The starting design is a nanobody modelled against a SUN domain-containing protein from Pentapetalae, a group of flowering plants.

Target: MNHGVHRNAERMLKPSFGEPGQCFPLKGSSGFVVIRLRAAIVPEAITLEHVAQSVAYDRSSAPKHCRVSGWFQGHKGLETETVDNMLLLTDFTYDLEKSNAQTFNVLDEIRSSVVDTVRFDFSSNHGSPSHTCIYRLRVHGHEPKSVPLIPADS

Starting nanobody: QVKLQQSGGGLVQPGGSLRLSCAASESFLYYPDAGWYRQAPGNQRELVATIRLGGTAEYADSVKGRFTISRDNAKNTVYLQMNNLEPGDTAVYYCNLKRMRRDGGEKDYWGQGTQVTVSS

Predicted structure:
Amino acid sequence: MNHGVHRNAERMLKPSFGEPGQCFPLKGSSGFVVIRLRAAIVPEAITLEHVAQSVAYDRSSAPKHCRVSGWFQGHKGLETETVDNMLLLTDFTYDLEKSNAQTFNVLDEIRSSVVDTVRFDFSSNHGSPSHTCIYRLRVHGHEPKSVPLIPADS
Amino acid sequence: QVKLQQSGGGLVQPGGSLRLSCAASESFLYYPDAGWYRQAPGNQRELVATIRLGGTAEYADSVKGRFTISRDNAKNTVYLQMNNLEPGDTAVYYCNLKRMRRDGGEKDYWGQGTQVTVSS
């Protein structure tokens, strides 16, 4: 219902507010998730949230070195040649000594690009050997003027 | 397929400088990682330097402080500035672009190679 399509589209992991370990867990200290946005957007920023220090003493499962990429998939799931249209939106280090919600701007060079699918990669976490927790990942942006056509290429 | 055109190598005396260039035939925005590798005769190709689209650079220990990698995303070109060259830097230098696939894989694209020779 309120999975908005216009100015800010988000693919959020379903968090458990305030409860440690109530996250989307990924085995190990590296991995990725792919998120289909509710609508195509021109991305502007990424917010990564982890559990607040005031709620959880052990935050070692937080992702550390991260990369967010995006592309326009459309409704066609078998556009394998469009895999090459994946764009880096931003990369960053999530810092446990800063706010539990940290916002990172999309690179200036790609701010005119339209995406409907986002891939979040982490290559490390803050020390957990067993797993990495994603409490919330938010993709901020605005409605594009037009949705790109998928290129007809071989 | 992206095509990578390298230039800027050659013969230089020890202590000298060279700047290598590598121009891509399509937008650098699809290639978040760019780098330079080198290969001397009889050796495996080894990493020299990498640079991410956002500008973060990393260097092999043997070249830190002497080499600088940069990228110009508007010109789709990656550079390697090499200062205080030593005979041990003699090799064929290859530029590399990496493209991430949405299925989790990576694909490497390589330039044709540029000879750098450091000798007196």

Residues are numbered sequentially along each chain, not by an antibody scheme. All structures and outcomes here are computed, and none has been checked by experiment.

All three binding loops touch the target. In CDR1, L29, Y30 and P32 rest on target E109/I110, N85/L87 and L88 respectively, while D33 pairs with target R67. In CDR2, L53 also meets target L88, and R52 forms a salt bridge with target D91 but lies near the like charge of R67. CDR3 runs along the target's V83–M86 loop and reaches W71, Q73 and R119.

Every swap is in the nanobody and is made on the template, the best design so far.

## Trial 1

What does P32G/R52Y do?

Prediction: The pair scores far below the template, with no reliable pose. Glycine gives up proline's rigidity and its contact with target L88, and tyrosine cannot form a salt bridge with target D91. Either loss could be responsible.

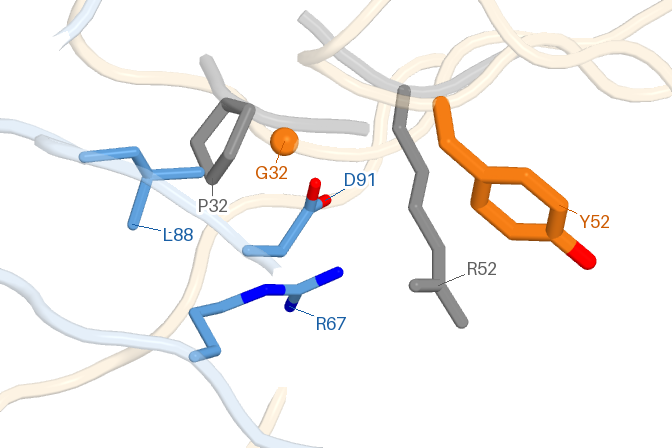
P32G/R52Y near target R67, L88 and D91, with old side chains gray, new ones orange and target residues blue. These views use one predicted model apiece and draw its polar contacts as dashes; the text goes by what most predictions agree on, which may be fewer bonds.

## Trial 2

How does M100P fare in CDR3?

Prediction: It is computed to be favorable and becomes the template. Proline keeps methionine's contact with target M86 but not with R67. Binder R101 gains a backbone hydrogen bond to target R119, while R99 loses its salt bridge with target D84. Stiffening the loop may outweigh the losses.

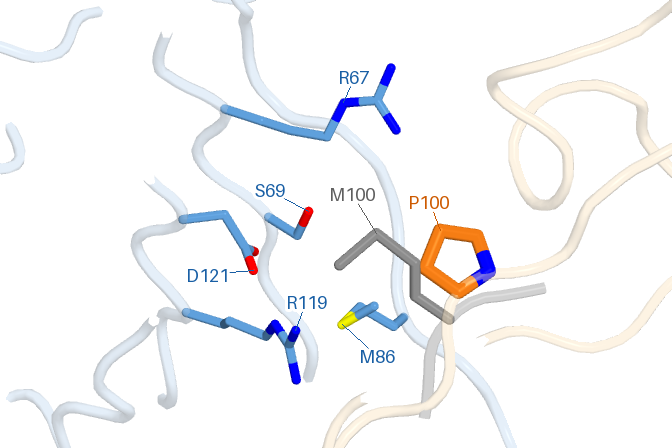
M100P with target R67, M86 and R119.

## Trial 3

What follows from R99Y next door?

Prediction: Binding is far less likely, by the model, and no dependable pose emerges. Arginine was hydrogen-bonded to the backbone of target D84. Its flexible, positive side chain probably suits this acidic loop better than a rigid ring does.

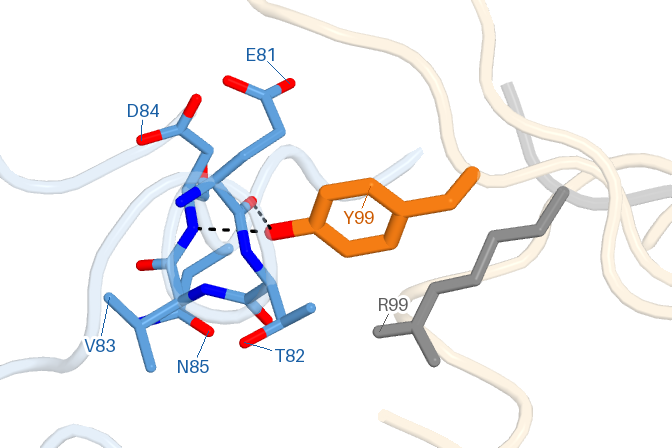
R99Y beside target residues E81 to N85.

## Trial 4

What is the effect of F28L/D33F in CDR1?

Prediction: The pair scores far above the template and replaces it. Position 28 makes no lasting contact before or after. F33 trades a salt bridge for packing against target R67, plausibly because an aromatic face sits well on arginine. Binder R52 no longer crowds that charge, and L53 and G54 gain contacts with target E109, though P100 and R101 each lose one elsewhere. Neither swap is tested alone.

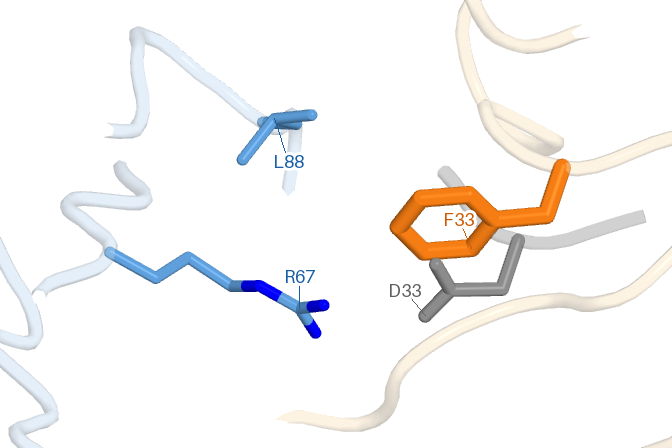
D33F with target R67 and L88.

## Trial 5

What happens with F33G/R99G?

Prediction: It is computed to be strongly unfavorable. The glycines lose both the packing on target R67 and the hydrogen bond to target D84, and binder R52 parts from target D91. New contacts from Y30 and P100 to target M86 apparently cannot compensate.

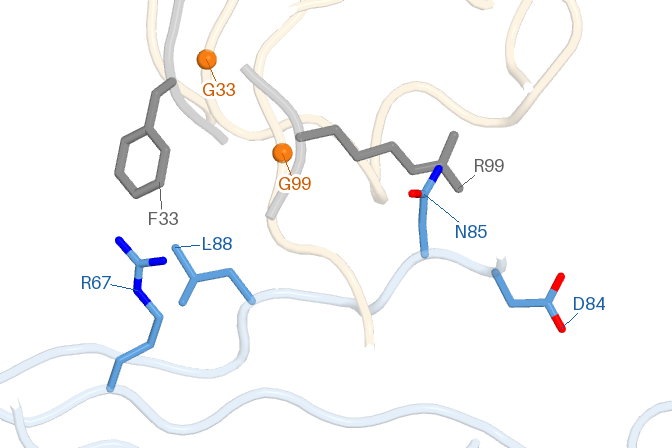
F33G/R99G with target R67, D84, N85 and L88.

## Trial 6

How does D103S in CDR3 compare?

Prediction: It scores below the template. Both side chains only graze target R119. Binder R102 gains a hydrogen bond to target N85 and E106 a salt bridge with target R67, so the contacts do not explain the drop.

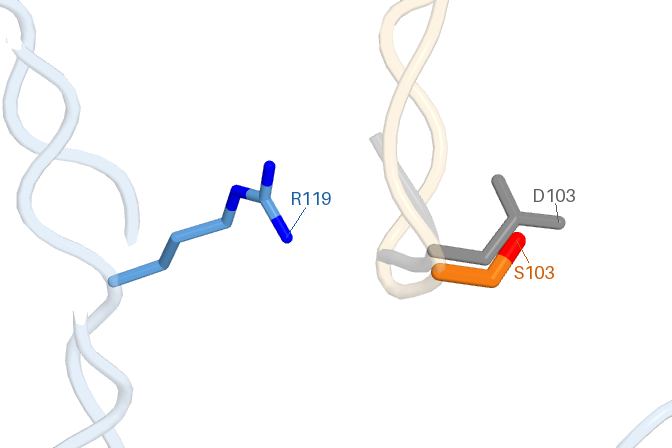
D103S next to target R119.

## Trial 7

What does G54R/R99N bring?

Prediction: It is predicted to be strongly deleterious, leaving the pose uncertain. Arginine may crowd the spot where G54's backbone bonds to target E109. Asparagine is uncharged and may be too short to reach target D84.

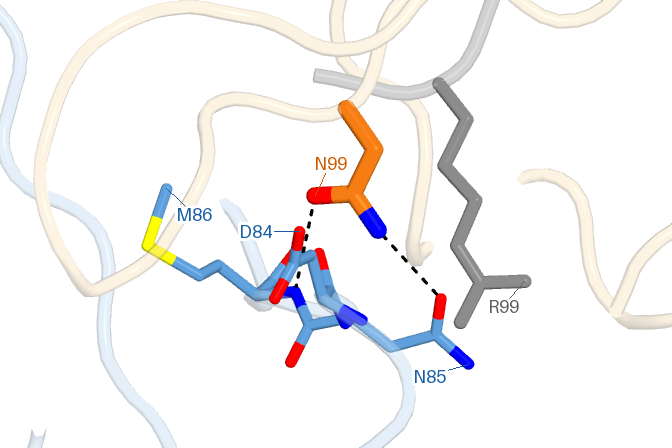
R99N with target D84, N85 and M86.

## Trial 8

What comes of P32K/G104D?

Prediction: This variant is much less likely to bind, by the model, which cannot place it reliably. Lysine puts a charge where proline lay on nonpolar target L88, and aspartate restricts a flexible position that only brushed target R119. Their effects cannot be separated.

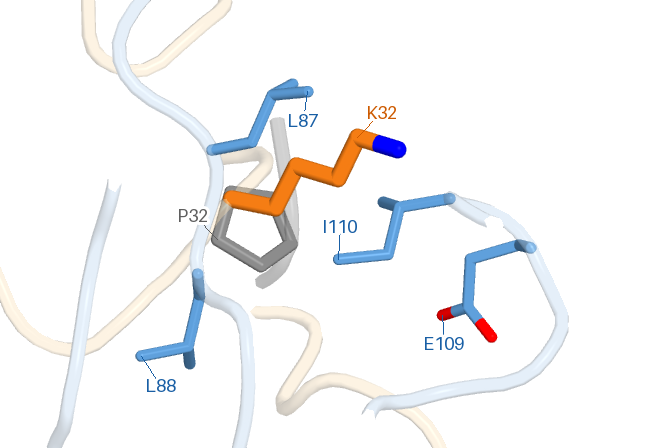
P32K with target L87, L88, E109 and I110.

## Trial 9

How does CDR2 respond to L53F/G54N?

Prediction: The swaps are predicted to destabilize the complex severely, and no trustworthy pose results. L53 lay against target L107 and E109, and G54's backbone bonded to E109. Two larger residues may not fit there.

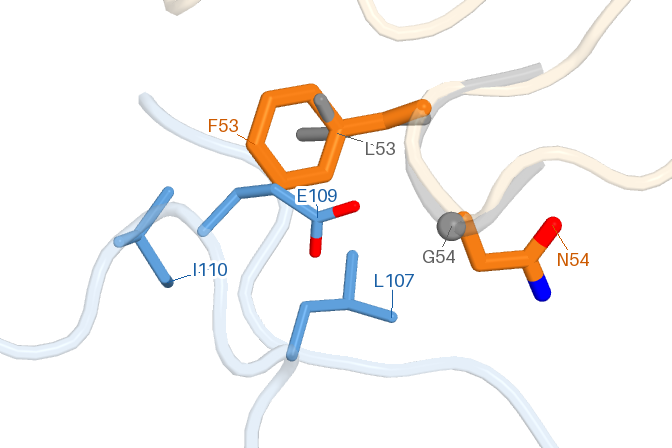
L53F/G54N near target L107, E109 and I110, with the two designs overlaid.

## Trial 10

What about A34P/G54S?

Prediction: It scores far below the template. Position 34 stays off the target, but the nanobody shifts. S54 bonds to target D91 where glycine bonded to E109, and binder R52 loses its D91 salt bridge. L29 and Y30 gain contacts along target M86–L88, yet the rearrangement appears to cost more than it returns.

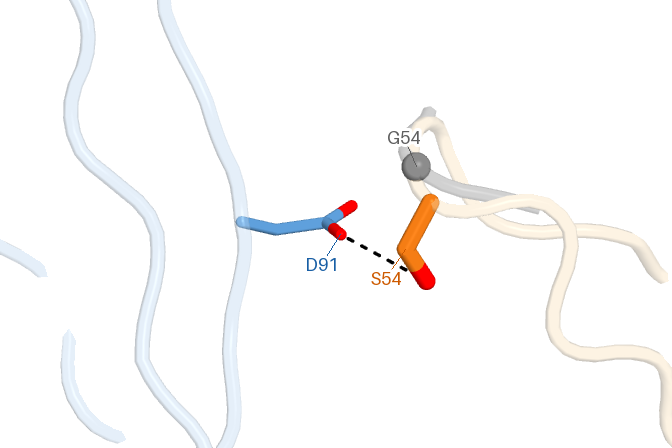
G54S near target D91, with the two designs overlaid.

## Trial 11

What does P100W/R102K do in CDR3?

Prediction: The pair is predicted to be beneficial and is carried forward as the template. Proline scarcely reached target R67 and M86, whereas tryptophan's broad ring covers R67 and L88, and binder F33 leaves R67.

K102 keeps arginine's packing on target W71, D84 and M86 and its backbone bonds to D84 and R119. It gives up the Q73 bond and D84 salt bridge but bonds to N85. Binder R99 now pairs with target D84 and bonds to the M86 backbone. The gain cannot be assigned to one swap.

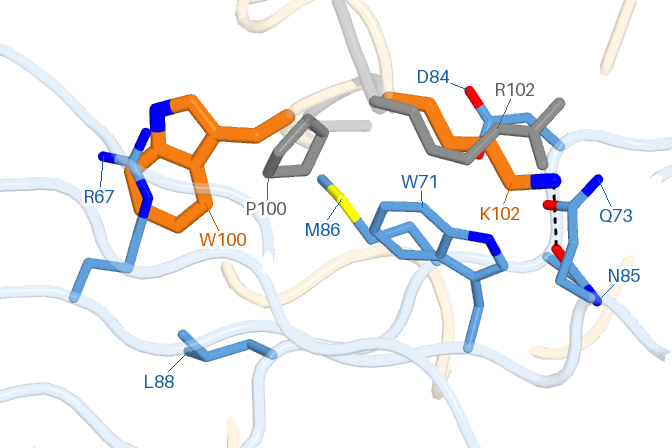
P100W/R102K with target R67, W71, Q73, D84, N85, M86 and L88.

## Trial 12

How does K102N fare?

Prediction: It is computed to be highly unfavorable. Asparagine keeps target W71 and R119 but trades D84, N85 and M86 for E81–V83. Binder R99 also loses its bond to target M86. Lysine's length and charge may hold CDR3 in register.

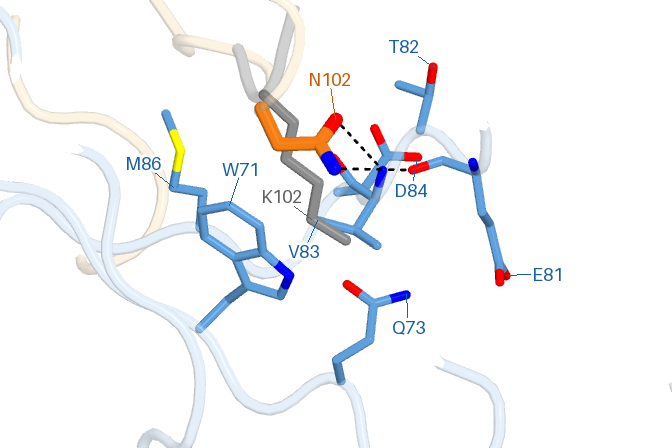
K102N with target W71, E81 to D84, and M86.

## Trial 13

And K102D?

Prediction: This scores far below the template. Aspartate moves to target T82 and V83, losing W71 along with D84–M86, and binder R99 again loses its M86 bond. A short, negative side chain seems ill suited to this acidic stretch.

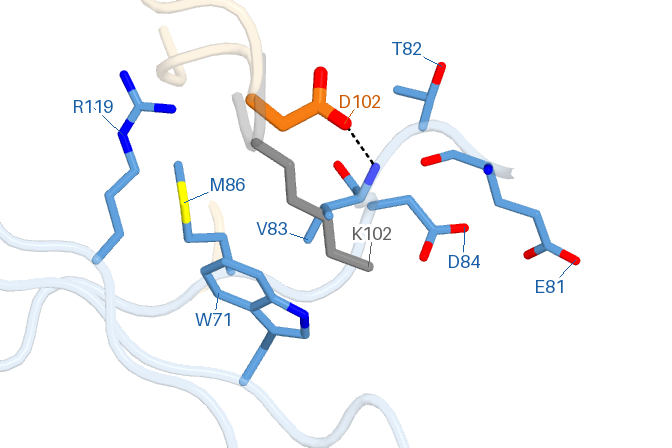
K102D with target W71, T82, V83, D84 and M86.

## Trial 14

What is the result of G54S/W100L?

Prediction: The pair is predicted to destabilize the complex greatly. Leucine still meets target R67 and L88, though it is smaller than tryptophan. Serine loses glycine's backbone bond to target E109, and binder L53 leaves target L107. R99 and K102 each lose a bond to the target's D84–M86 loop. Either swap may contribute.

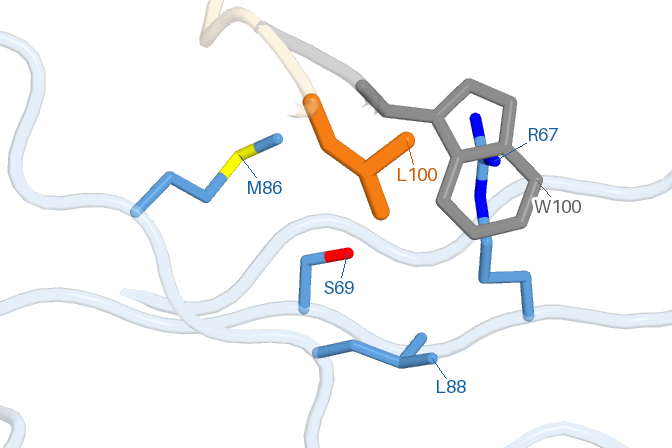
W100L with target R67, M86 and L88.

## Trial 15

How does L53H in CDR2 compare?

Prediction: By the model, binding becomes far less likely. Histidine keeps target L107 but exchanges E109 for L88, while binder L29 picks up E109. A flat, polar ring probably fits among these leucines less well than leucine does.

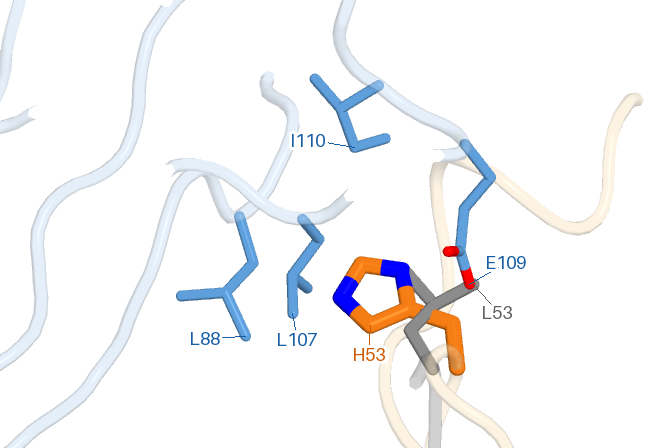
L53H with target L88, L107, E109 and I110.

## Trial 16

What does K102F do?

Prediction: It is predicted to be deleterious, though less so than asparagine or aspartate. The ring lies against target V34, W71 and V83 but gives up D84–M86, and binder R99 loses its D84 salt bridge and M86 bond. Nonpolar packing may partly offset the lost polar contacts.

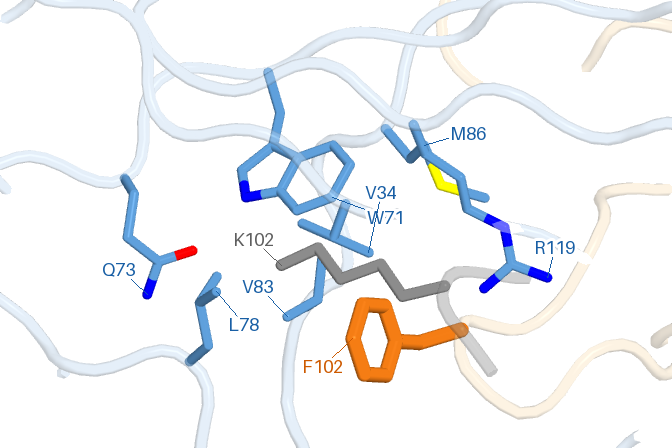
K102F with target V34, W71, V83 and M86.

## The overall best

The best design comes from trial 11 and carries F28L/D33F/M100W/R102K. It scores far above the start, with a confidently predicted interface.

Final nanobody: QVKLQQSGGGLVQPGGSLRLSCAASESLLYYPFAGWYRQAPGNQRELVATIRLGGTAEYADSVKGRFTISRDNAKNTVYLQMNNLEPGDTAVYYCNLKRWRKDGGEKDYWGQGTQVTVSS

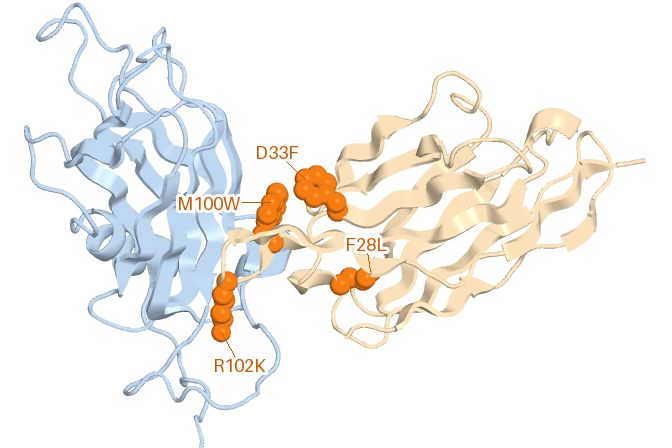
The final complex, target pale blue and nanobody pale orange, with side chains that differ from the start as orange spheres.

## What this target wants

At the target's D84–M86 loop, the predictions favor long, positive side chains: arginine at binder 99 and lysine or arginine at 102, where the chain also lies against target W71. Binder R101 adds another salt bridge to target D84. Short polar residues at 102, phenylalanine there and tyrosine at 99 all score lower.

Over target R67, the predictions favor an aromatic face, supplied first by binder F33 and then by W100, though each arrives with a second swap. Binder L29, Y30 and P32 cover target I110, L87 and L88, while R52 pairs with target D91.

At target L107 and E109, the model prefers leucine to histidine at binder 53, and glycine at 54 for its backbone bond. Every variant that replaces P32, R52 or G54 scores far lower, always alongside another swap, so these are best kept as a precaution.